Designing a minibinder against a DUF2089 domain-containing protein

A binder for this DUF2089 domain-containing protein from Lactobacillales must cover a mostly helical surface where greasy side chains lie among charged and polar ones. The problem is to bury the greasy groups without leaving their polar neighbors stripped of water and unpartnered. All structures and binding outcomes here are computer predictions, not measurements.

Target sequence: MDWFVNLEREDQEFVKQLVIASGSLKQLAKIYQVSYPTVRMRLNTIIQKINFIEDNGANTFETKVMKLVIDEKLSLEVAKQIITDFREEQHE

Starting binder: DDDKVEEYAKEIFKLKEELYELVDEKVDSKKIIEKAERLLNLLRDFVEYVKDDGENDKINKLFAKVMYIIFAKKVFEIYELAEEDEEEDEQ

Predicted starting complex, target first:
């Protein structure tokens, strides 16, 4: 499972440009014509996406349940119960 | 701690609603950018706060990470649009 392939195309391009810039966020800010804080926040977002892919293996069911919580269609407590029950079934 | 997790979530939702109201009202782009940066910082702080020591903590961490990804993407889109408005005003 390649974390790079699972990134959105725009994020893949950002990672490529960061490598070309030799890790210089200042240079990357010039390339994208945005402020340095904007580039730094974009990088932090991508890092979190990579960590999510590697930690969870892109568990789509549990992610979809959490999206319902974020959309305020489901409480976090109910979501935790659903995910806990789901994981217990996976063990058997 | 679950109480703290709910406090983070409430503050994040509050900042998100405030940001969306500012965007809808088309207020000053500088104010939108400031609010967006505050929300992104809070999202990051939430993910870093949550431990990964047990099953409940791992579920809380999943929530924090999914929230970060979803809201950060929308905040970044808003941030870029606010910067485009500044360029248009200068032309």
């Amino acid at each position: 499972m390649d974390w790079f392939v699972n990134l959105e195309r725009e994020d893949q391009e950002f990672v490529k440009q960061l490598v070309i810039a030799s890790g210089s966020l200042k240079q990357l800010a010039k390339i994208y014509q945005v402020s340095y804080p904007t580039v730094r926040m974009r990088l932090n977002t991508i890092i979190q996406k990579i960590n999510f892919i590697e930690d969870n293996g892109a568990n789509t069911f549990e992610t979809k349940v959490m999206k319902l919580v974020i959309d305020e269609k489901l409480s976090l407590e109910v979501a935790k119960q659903i995910i806990t029950d789901f994981r217990e079934e996976q063990h058997e | 701690d679950d109480d703290k997790v709910e406090e983070y979530a409430k503050e994040i939702f509050k900042l998100k609603e405030e940001l969306y109201e500012l965007v809808d009202e088309k207020v000053d782009s500088k104010k939108i950018i400031e609010k967006a940066e505050r929300l992104l910082n809070l999202l990051r702080d939430f993910v870093e706060y949550v431990k990964d020591d047990g099953e409940n903590d791992k579920i809380n961490k999943l929530f924090a990470k999914v929230m970060y990804i979803i809201f950060a993407k929308k905040v970044f889109e808003i941030y870029e649009l606010a910067e485009e408005d500044e360029e248009e005003d200068e032309q």

The 91-residue binder meets the target mainly through helix 3. Each variant is built on, and compared with, the best design so far, called the parent sequence. Edits always refer to the binder.

When introduced into this binder, E17R/I69V has no clear effect on predicted binding. In helix 1, R17 turns a like-charge approach to target E72 into a salt bridge. In helix 3, the smaller V69 keeps target F52 but loses K49. The pose also shifts, taking binder L62 off target F52 and binder F76 off target T38, so gains and losses may cancel.

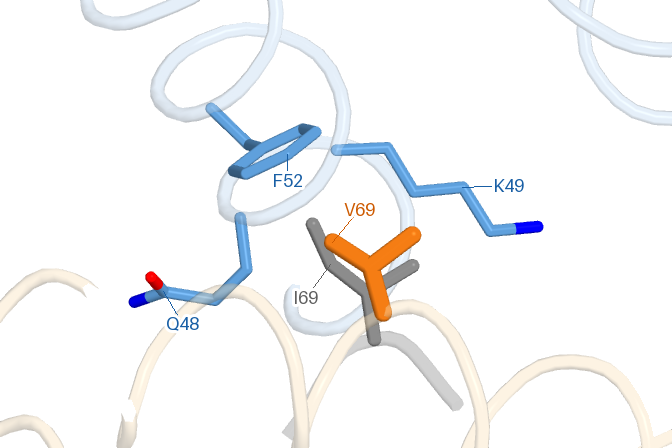
I69V beside target Q48, K49 and F52, with the old side chain gray, the new one orange and target residues blue. Here and below, any dashes link polar atoms that lie close in one sampled model; the text counts only contacts that most of the models share.

The computed outcome of V66W/I69S/Y79F is a large loss, with no reliable placement on the target. Binder V66 normally nestles among target F52, T63, M66 and I70, where tryptophan may be too bulky. Serine removes most of the side chain facing target K49 and F52, and Y79F removes a hydroxyl from the ring touching target T38.

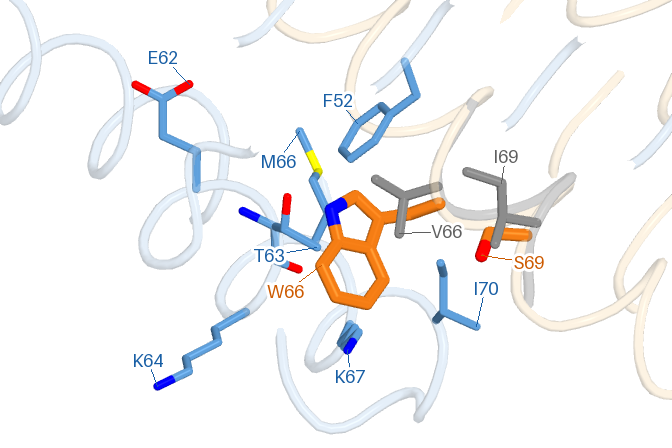
V66W and I69S laid onto the parent's pose, near target F52, T63, M66 and I70.

With L62D/F71W installed, the binder is predicted to be inferior, and its pose becomes uncertain. Binder L62 rests on target F52, E62 and M66, so aspartate would put a negative charge beside greasy groups and another acid. A larger ring at 71, against target I70, may also contribute.

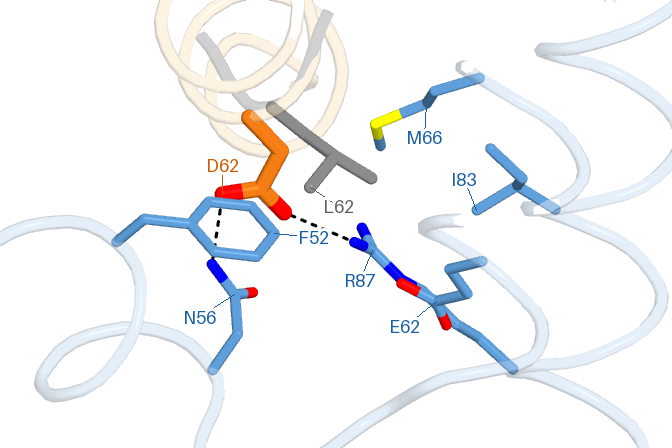
L62D with target F52, E62 and M66.

L62P/F76I sharply impairs predicted binding and leaves the docking unresolved. Proline gives up leucine's packing and, lacking a backbone NH, probably disturbs helix 3. The effect of replacing binder F76, which lies on target T38 and R42, cannot be separated here.

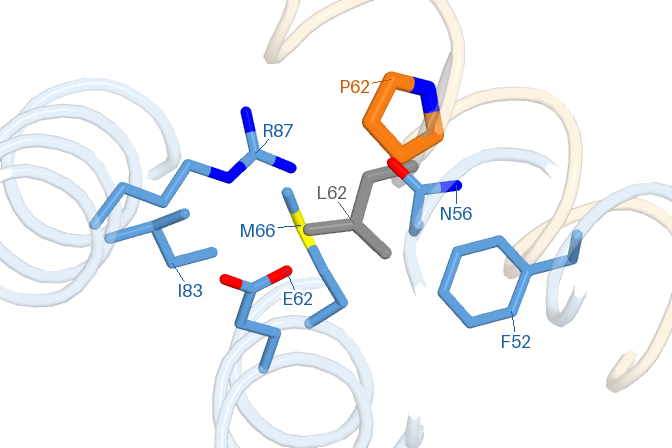
L62P with target F52, E62 and M66.

For F63I/M67V/Y68D, the modelled result is a large loss with no dependable complex. In the parent sequence, F63 covers target M66, V69 and L76, M67 touches target I70, and Y68 lies on target Q48. Every replacement is smaller, which plausibly strips packing from the middle of helix 3.

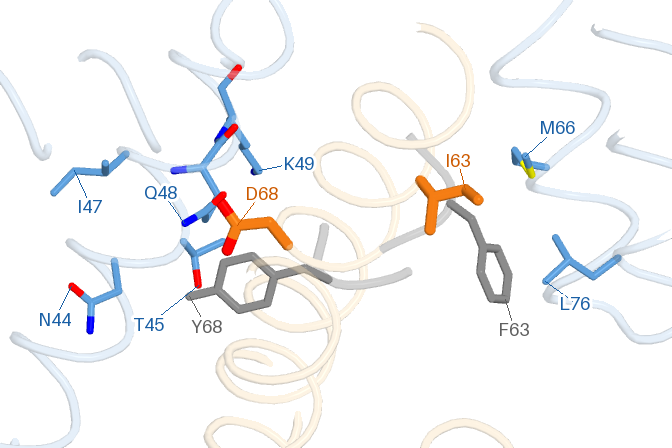
F63I and Y68D laid onto the parent's pose, near target Q48, M66 and L76.

Carrying V47W/K58Y/Y79S, the binder is expected to bind less well, and its position is unclear. Binder V47, in helix 2, has no lasting target contact, and K58 only grazes target R87. Serine may forfeit the packing of Y79 on target T38, or tryptophan may strain the binder's own fold.

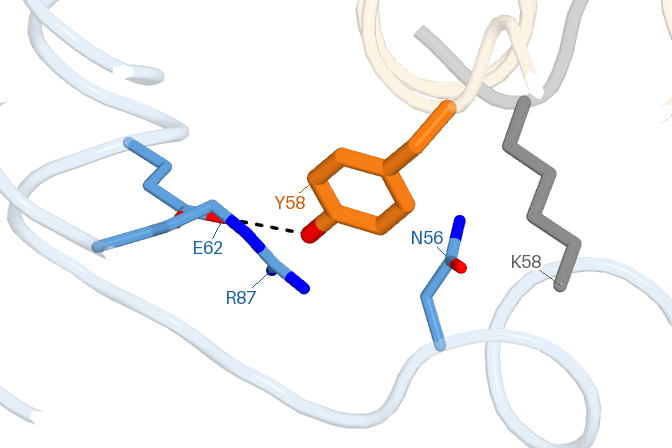
K58Y with target N56, E62 and R87.

Introducing E17R/Y68V greatly weakens predicted binding, and no trustworthy pose emerges. E17R was tolerated alongside I69V, so suspicion falls on Y68V. Valine is short and branched near the backbone, so it may neither reach target Q48 nor suit the helix.

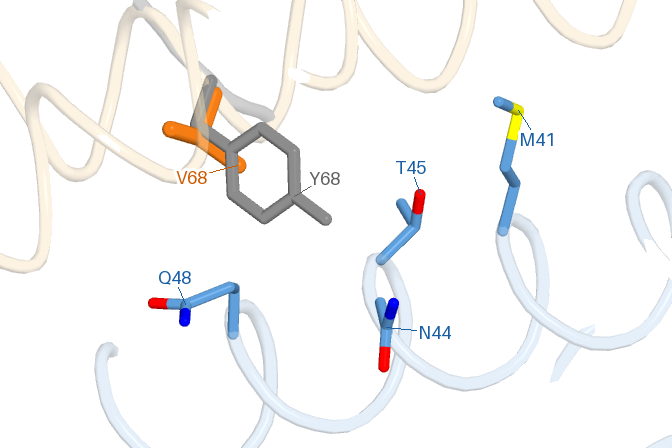
Y68V laid onto the parent's pose, near target T45 and Q48.

The predicted outcome of V66L/F76I is a large improvement. Binder L66 keeps target F52, T63, M66 and I70 and extends to K67, suggesting that leucine fills space valine leaves empty. Binder I76 retains target R42 and trades T38 for the greasier M41. Binder F63 also gains target I70, and binder E80 gains target V34. Neither edit can take sole credit, but the result points to proline as the trouble in L62P/F76I. This variant becomes the parent sequence.

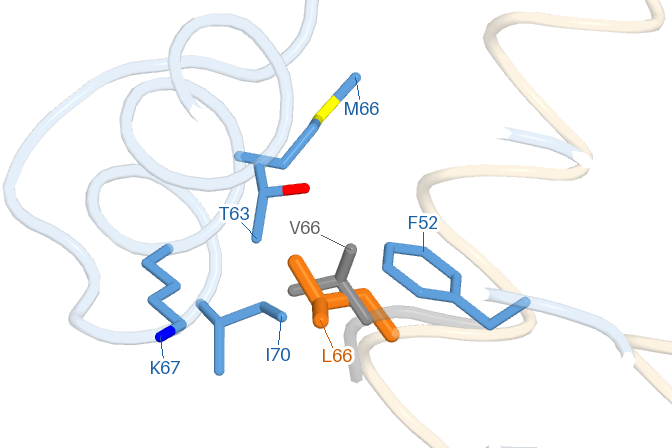
V66L among target F52, T63, M66, K67 and I70.

With E6Q/Y68Q, the binder is modelled as equivalent to the parent sequence. Q6, in helix 1, loosens its contact with target L76, and Q68 keeps target Q48 but loses T45. New hydrogen bonds, from binder N56 to target K80 and from binder E83 to the backbone of target S35, may compensate. The edits are not kept.

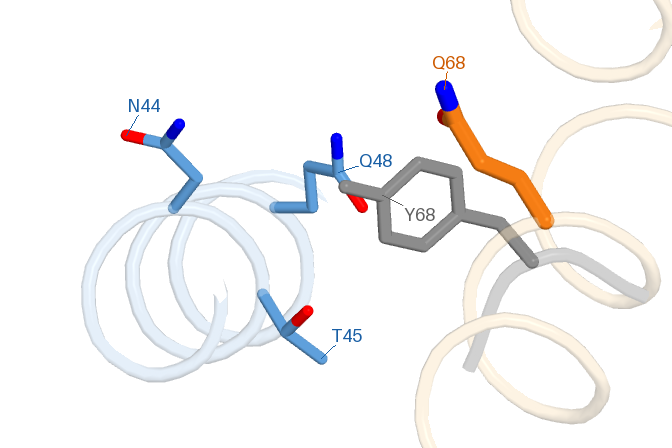
Y68Q with target N44, T45 and Q48.

K16R/K65R/E83D leaves predicted binding about the same. R16 turns a glancing contact with target E72 into a salt bridge. R65 keeps the bridge to target D55, hydrogen-bonds to Q48 and lies against N51 and F52. D83 keeps a hydrogen bond to target S35 and adds contacts with V34 and T38, while binder E80 loses target V34. These exposed polar gains may do little more than replace bonds to water, and the parent sequence stands.

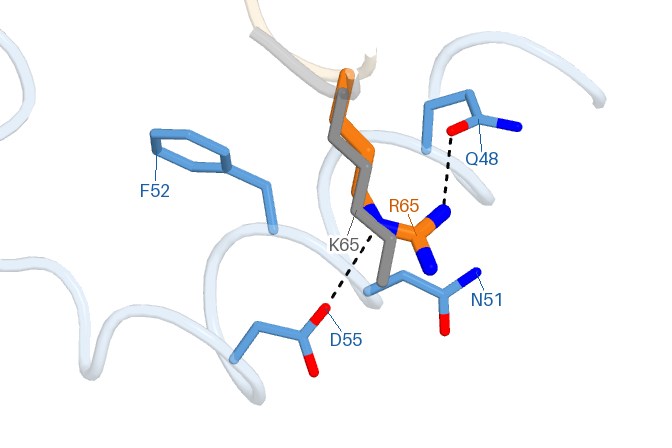
K65R with target Q48, N51, F52 and D55.

The computed result of D2Y/L40D/I76R is a loss. Y2 gives up the salt bridge to target K80, and D40, in helix 2, sets a charge against target M41 in place of leucine. R76 leaves M41 and brings positive charge close to target R42. The bridge from binder E55 to target R87 also disappears. Each edit looks chemically costly.

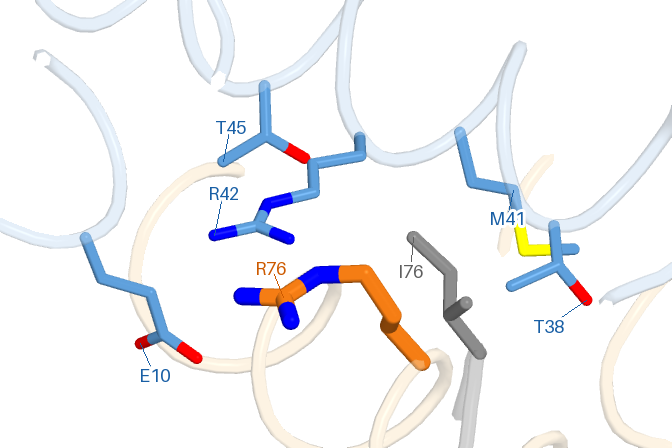
I76R with target T38, M41 and R42.

With I70N/E83D in place, the binder is predicted to be weaker. N70 still touches target I70, but both it and binder L66 lose target K67. D83 makes the same contacts as in the neutral K16R/K65R/E83D variant, so the likelier cause is a polar amide in the greasy center of the interface.

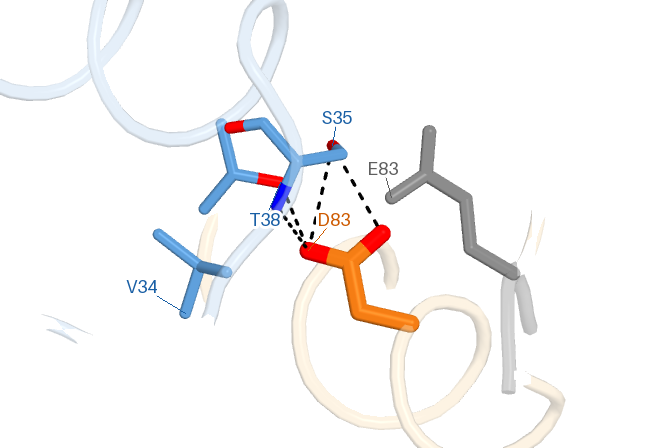
E83D near target V34, S35 and T38, with the old binder laid onto the new pose.

Adding F13R/M67R/F71N severely impairs modelled binding, and the binder cannot be placed with confidence. Binder F13, from helix 1, joins M67 and F71 in covering target I70. Charged and polar replacements probably dismantle that hydrophobic cover, even though target E72 offers a nearby partner for arginine.

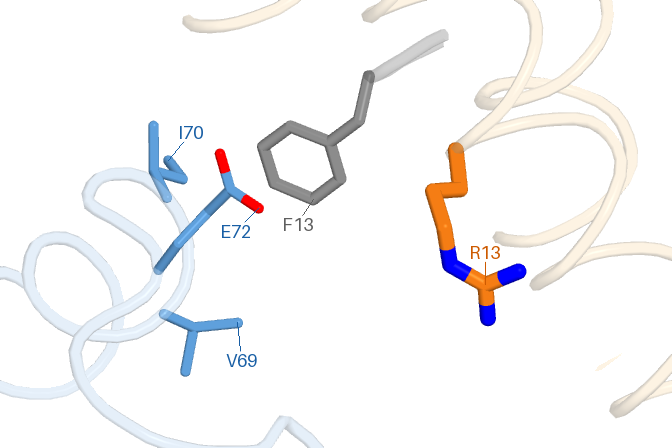
F13R laid onto the parent's pose, near target V69, I70 and E72.

For K16Y/K58R, the predicted outcome is a loss. Y16 gives up lysine's light contact with target E72, and R58 brings its positive charge close to target R87, where lysine only brushes past. Binder I70 also loses target K67. A poorer charge match at the edges is a plausible cause.

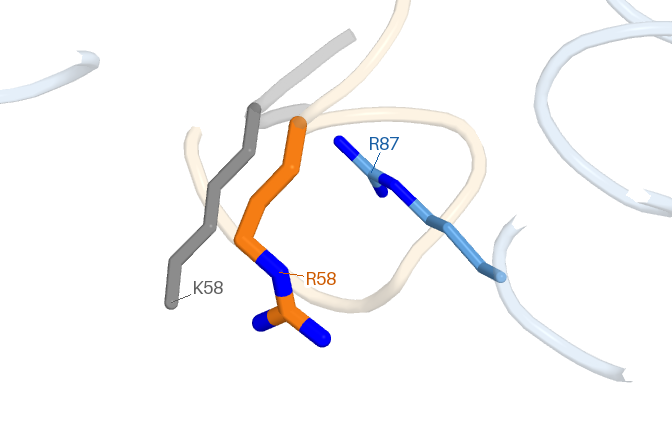
K58R beside target R87.

With V5A/L62M/K65R installed, the binder is predicted to be superior. The flexible M62 keeps target F52, E62 and M66 and also reaches N56 and T63. R65 exchanges the salt bridge to target D55 for a hydrogen bond to Q48 and packing on N51 and F52. Position 5 only skims target L76 before and after, and binder N56 gains a hydrogen bond to target K80. K65R brought no net gain in its earlier combination, which hints at methionine without isolating it. This variant is the new parent sequence.

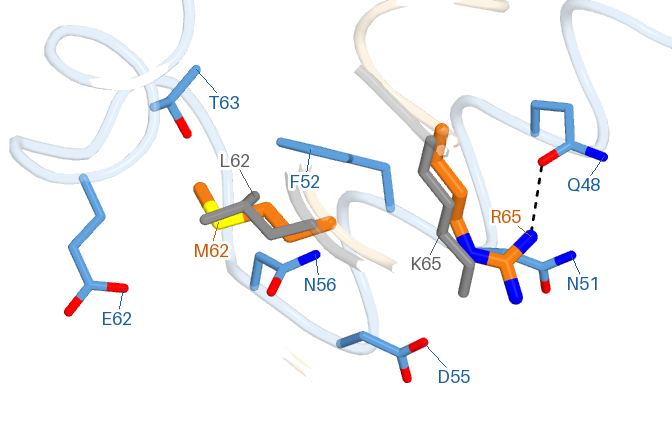
L62M and K65R with target Q48, N51, F52, N56, E62 and T63.

L22M/M62P/I70H greatly reduces predicted binding and yields no settled pose. Proline at 62 again probably disrupts helix 3 and sacrifices packing around target F52 and M66. Histidine adds polarity against target K67 and I70, while binder L22 has no stable target contact to lose.

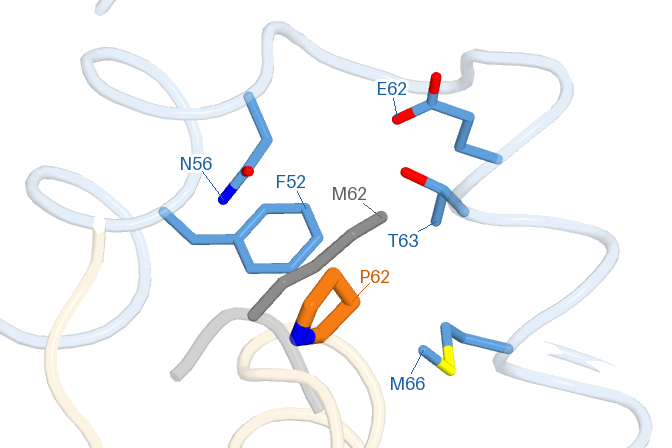
M62P laid onto the parent's pose, near target F52, E62 and M66.

The computed outcome of E6Q/Y68Q on this parent sequence is a large loss, although the same pair was neutral before. Q6 removes a like-charge approach to target E77, which ought to help. However, Q68 loses target T45 and scarcely reaches Q48, binder R65 comes off target N51 and F52, and binder E80 leaves target T38. The tyrosine may matter more now because it helps position R65.

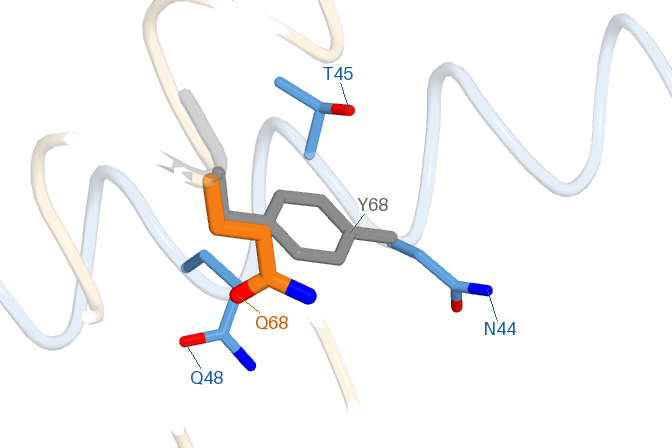
Y68Q with target N44, T45 and Q48.

With K58D/A72N, the binder is expected to be inferior. N72 packs against and hydrogen-bonds to target T45, which alanine hardly reaches, but binder Y68 loses that residue. D58 only grazes target R87, while the links from binder E55 to target R87 and binder N56 to target K80 vanish. The new hydrogen bond apparently does not repay these losses.

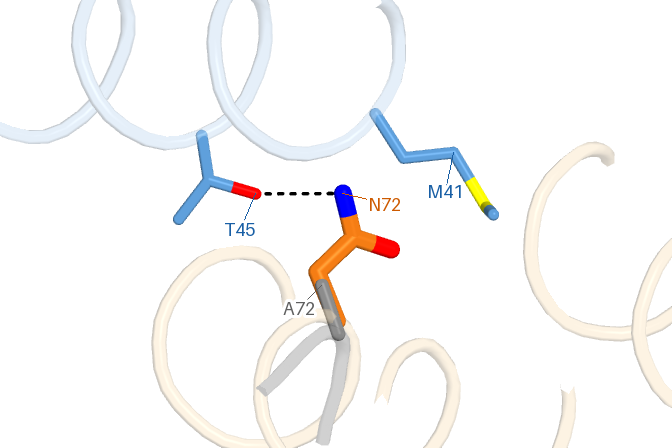
A72N with target M41 and T45.

The best design overall carries V5A/L62M/K65R/V66L/F76I. It is predicted to bind far better than the starting binder, through a confidently modelled interface.

Final binder: DDDKAEEYAKEIFKLKEELYELVDEKVDSKKIIEKAERLLNLLRDFVEYVKDDGENDKINKMFARLMYIIFAKKVIEIYELAEEDEEEDEQ

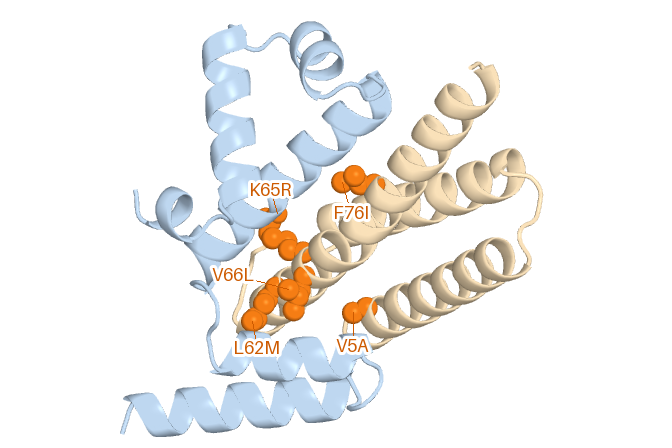
The final complex, with the target pale blue, the binder pale orange and side chains that differ from the start as orange spheres.

The predictions favor an intact helix 3 laying well-fitted hydrophobic side chains across target F52, T63, M66 and I70. On the binder, that means methionine at 62, phenylalanine at 63, leucine at 66 and isoleucine at 70, with F13, M67 and F71 completing the cover over target I70. Further along, binder I76 suits target M41 and R42, and binder R65 and Y68 appear to work together around target Q48. At the rim, the favored design pairs binder D2 with target K80, binder E55 with target R87 and binder K16 with target E72, though extra polar contacts do not reliably help.

Since edits come in groups, the warnings are inferences. The predictions disfavor proline or aspartate at binder position 62, tryptophan at 66, polar replacements around target I70, arginine facing target R42 or R87, and loss of the tyrosine at 68, especially once R65 is present.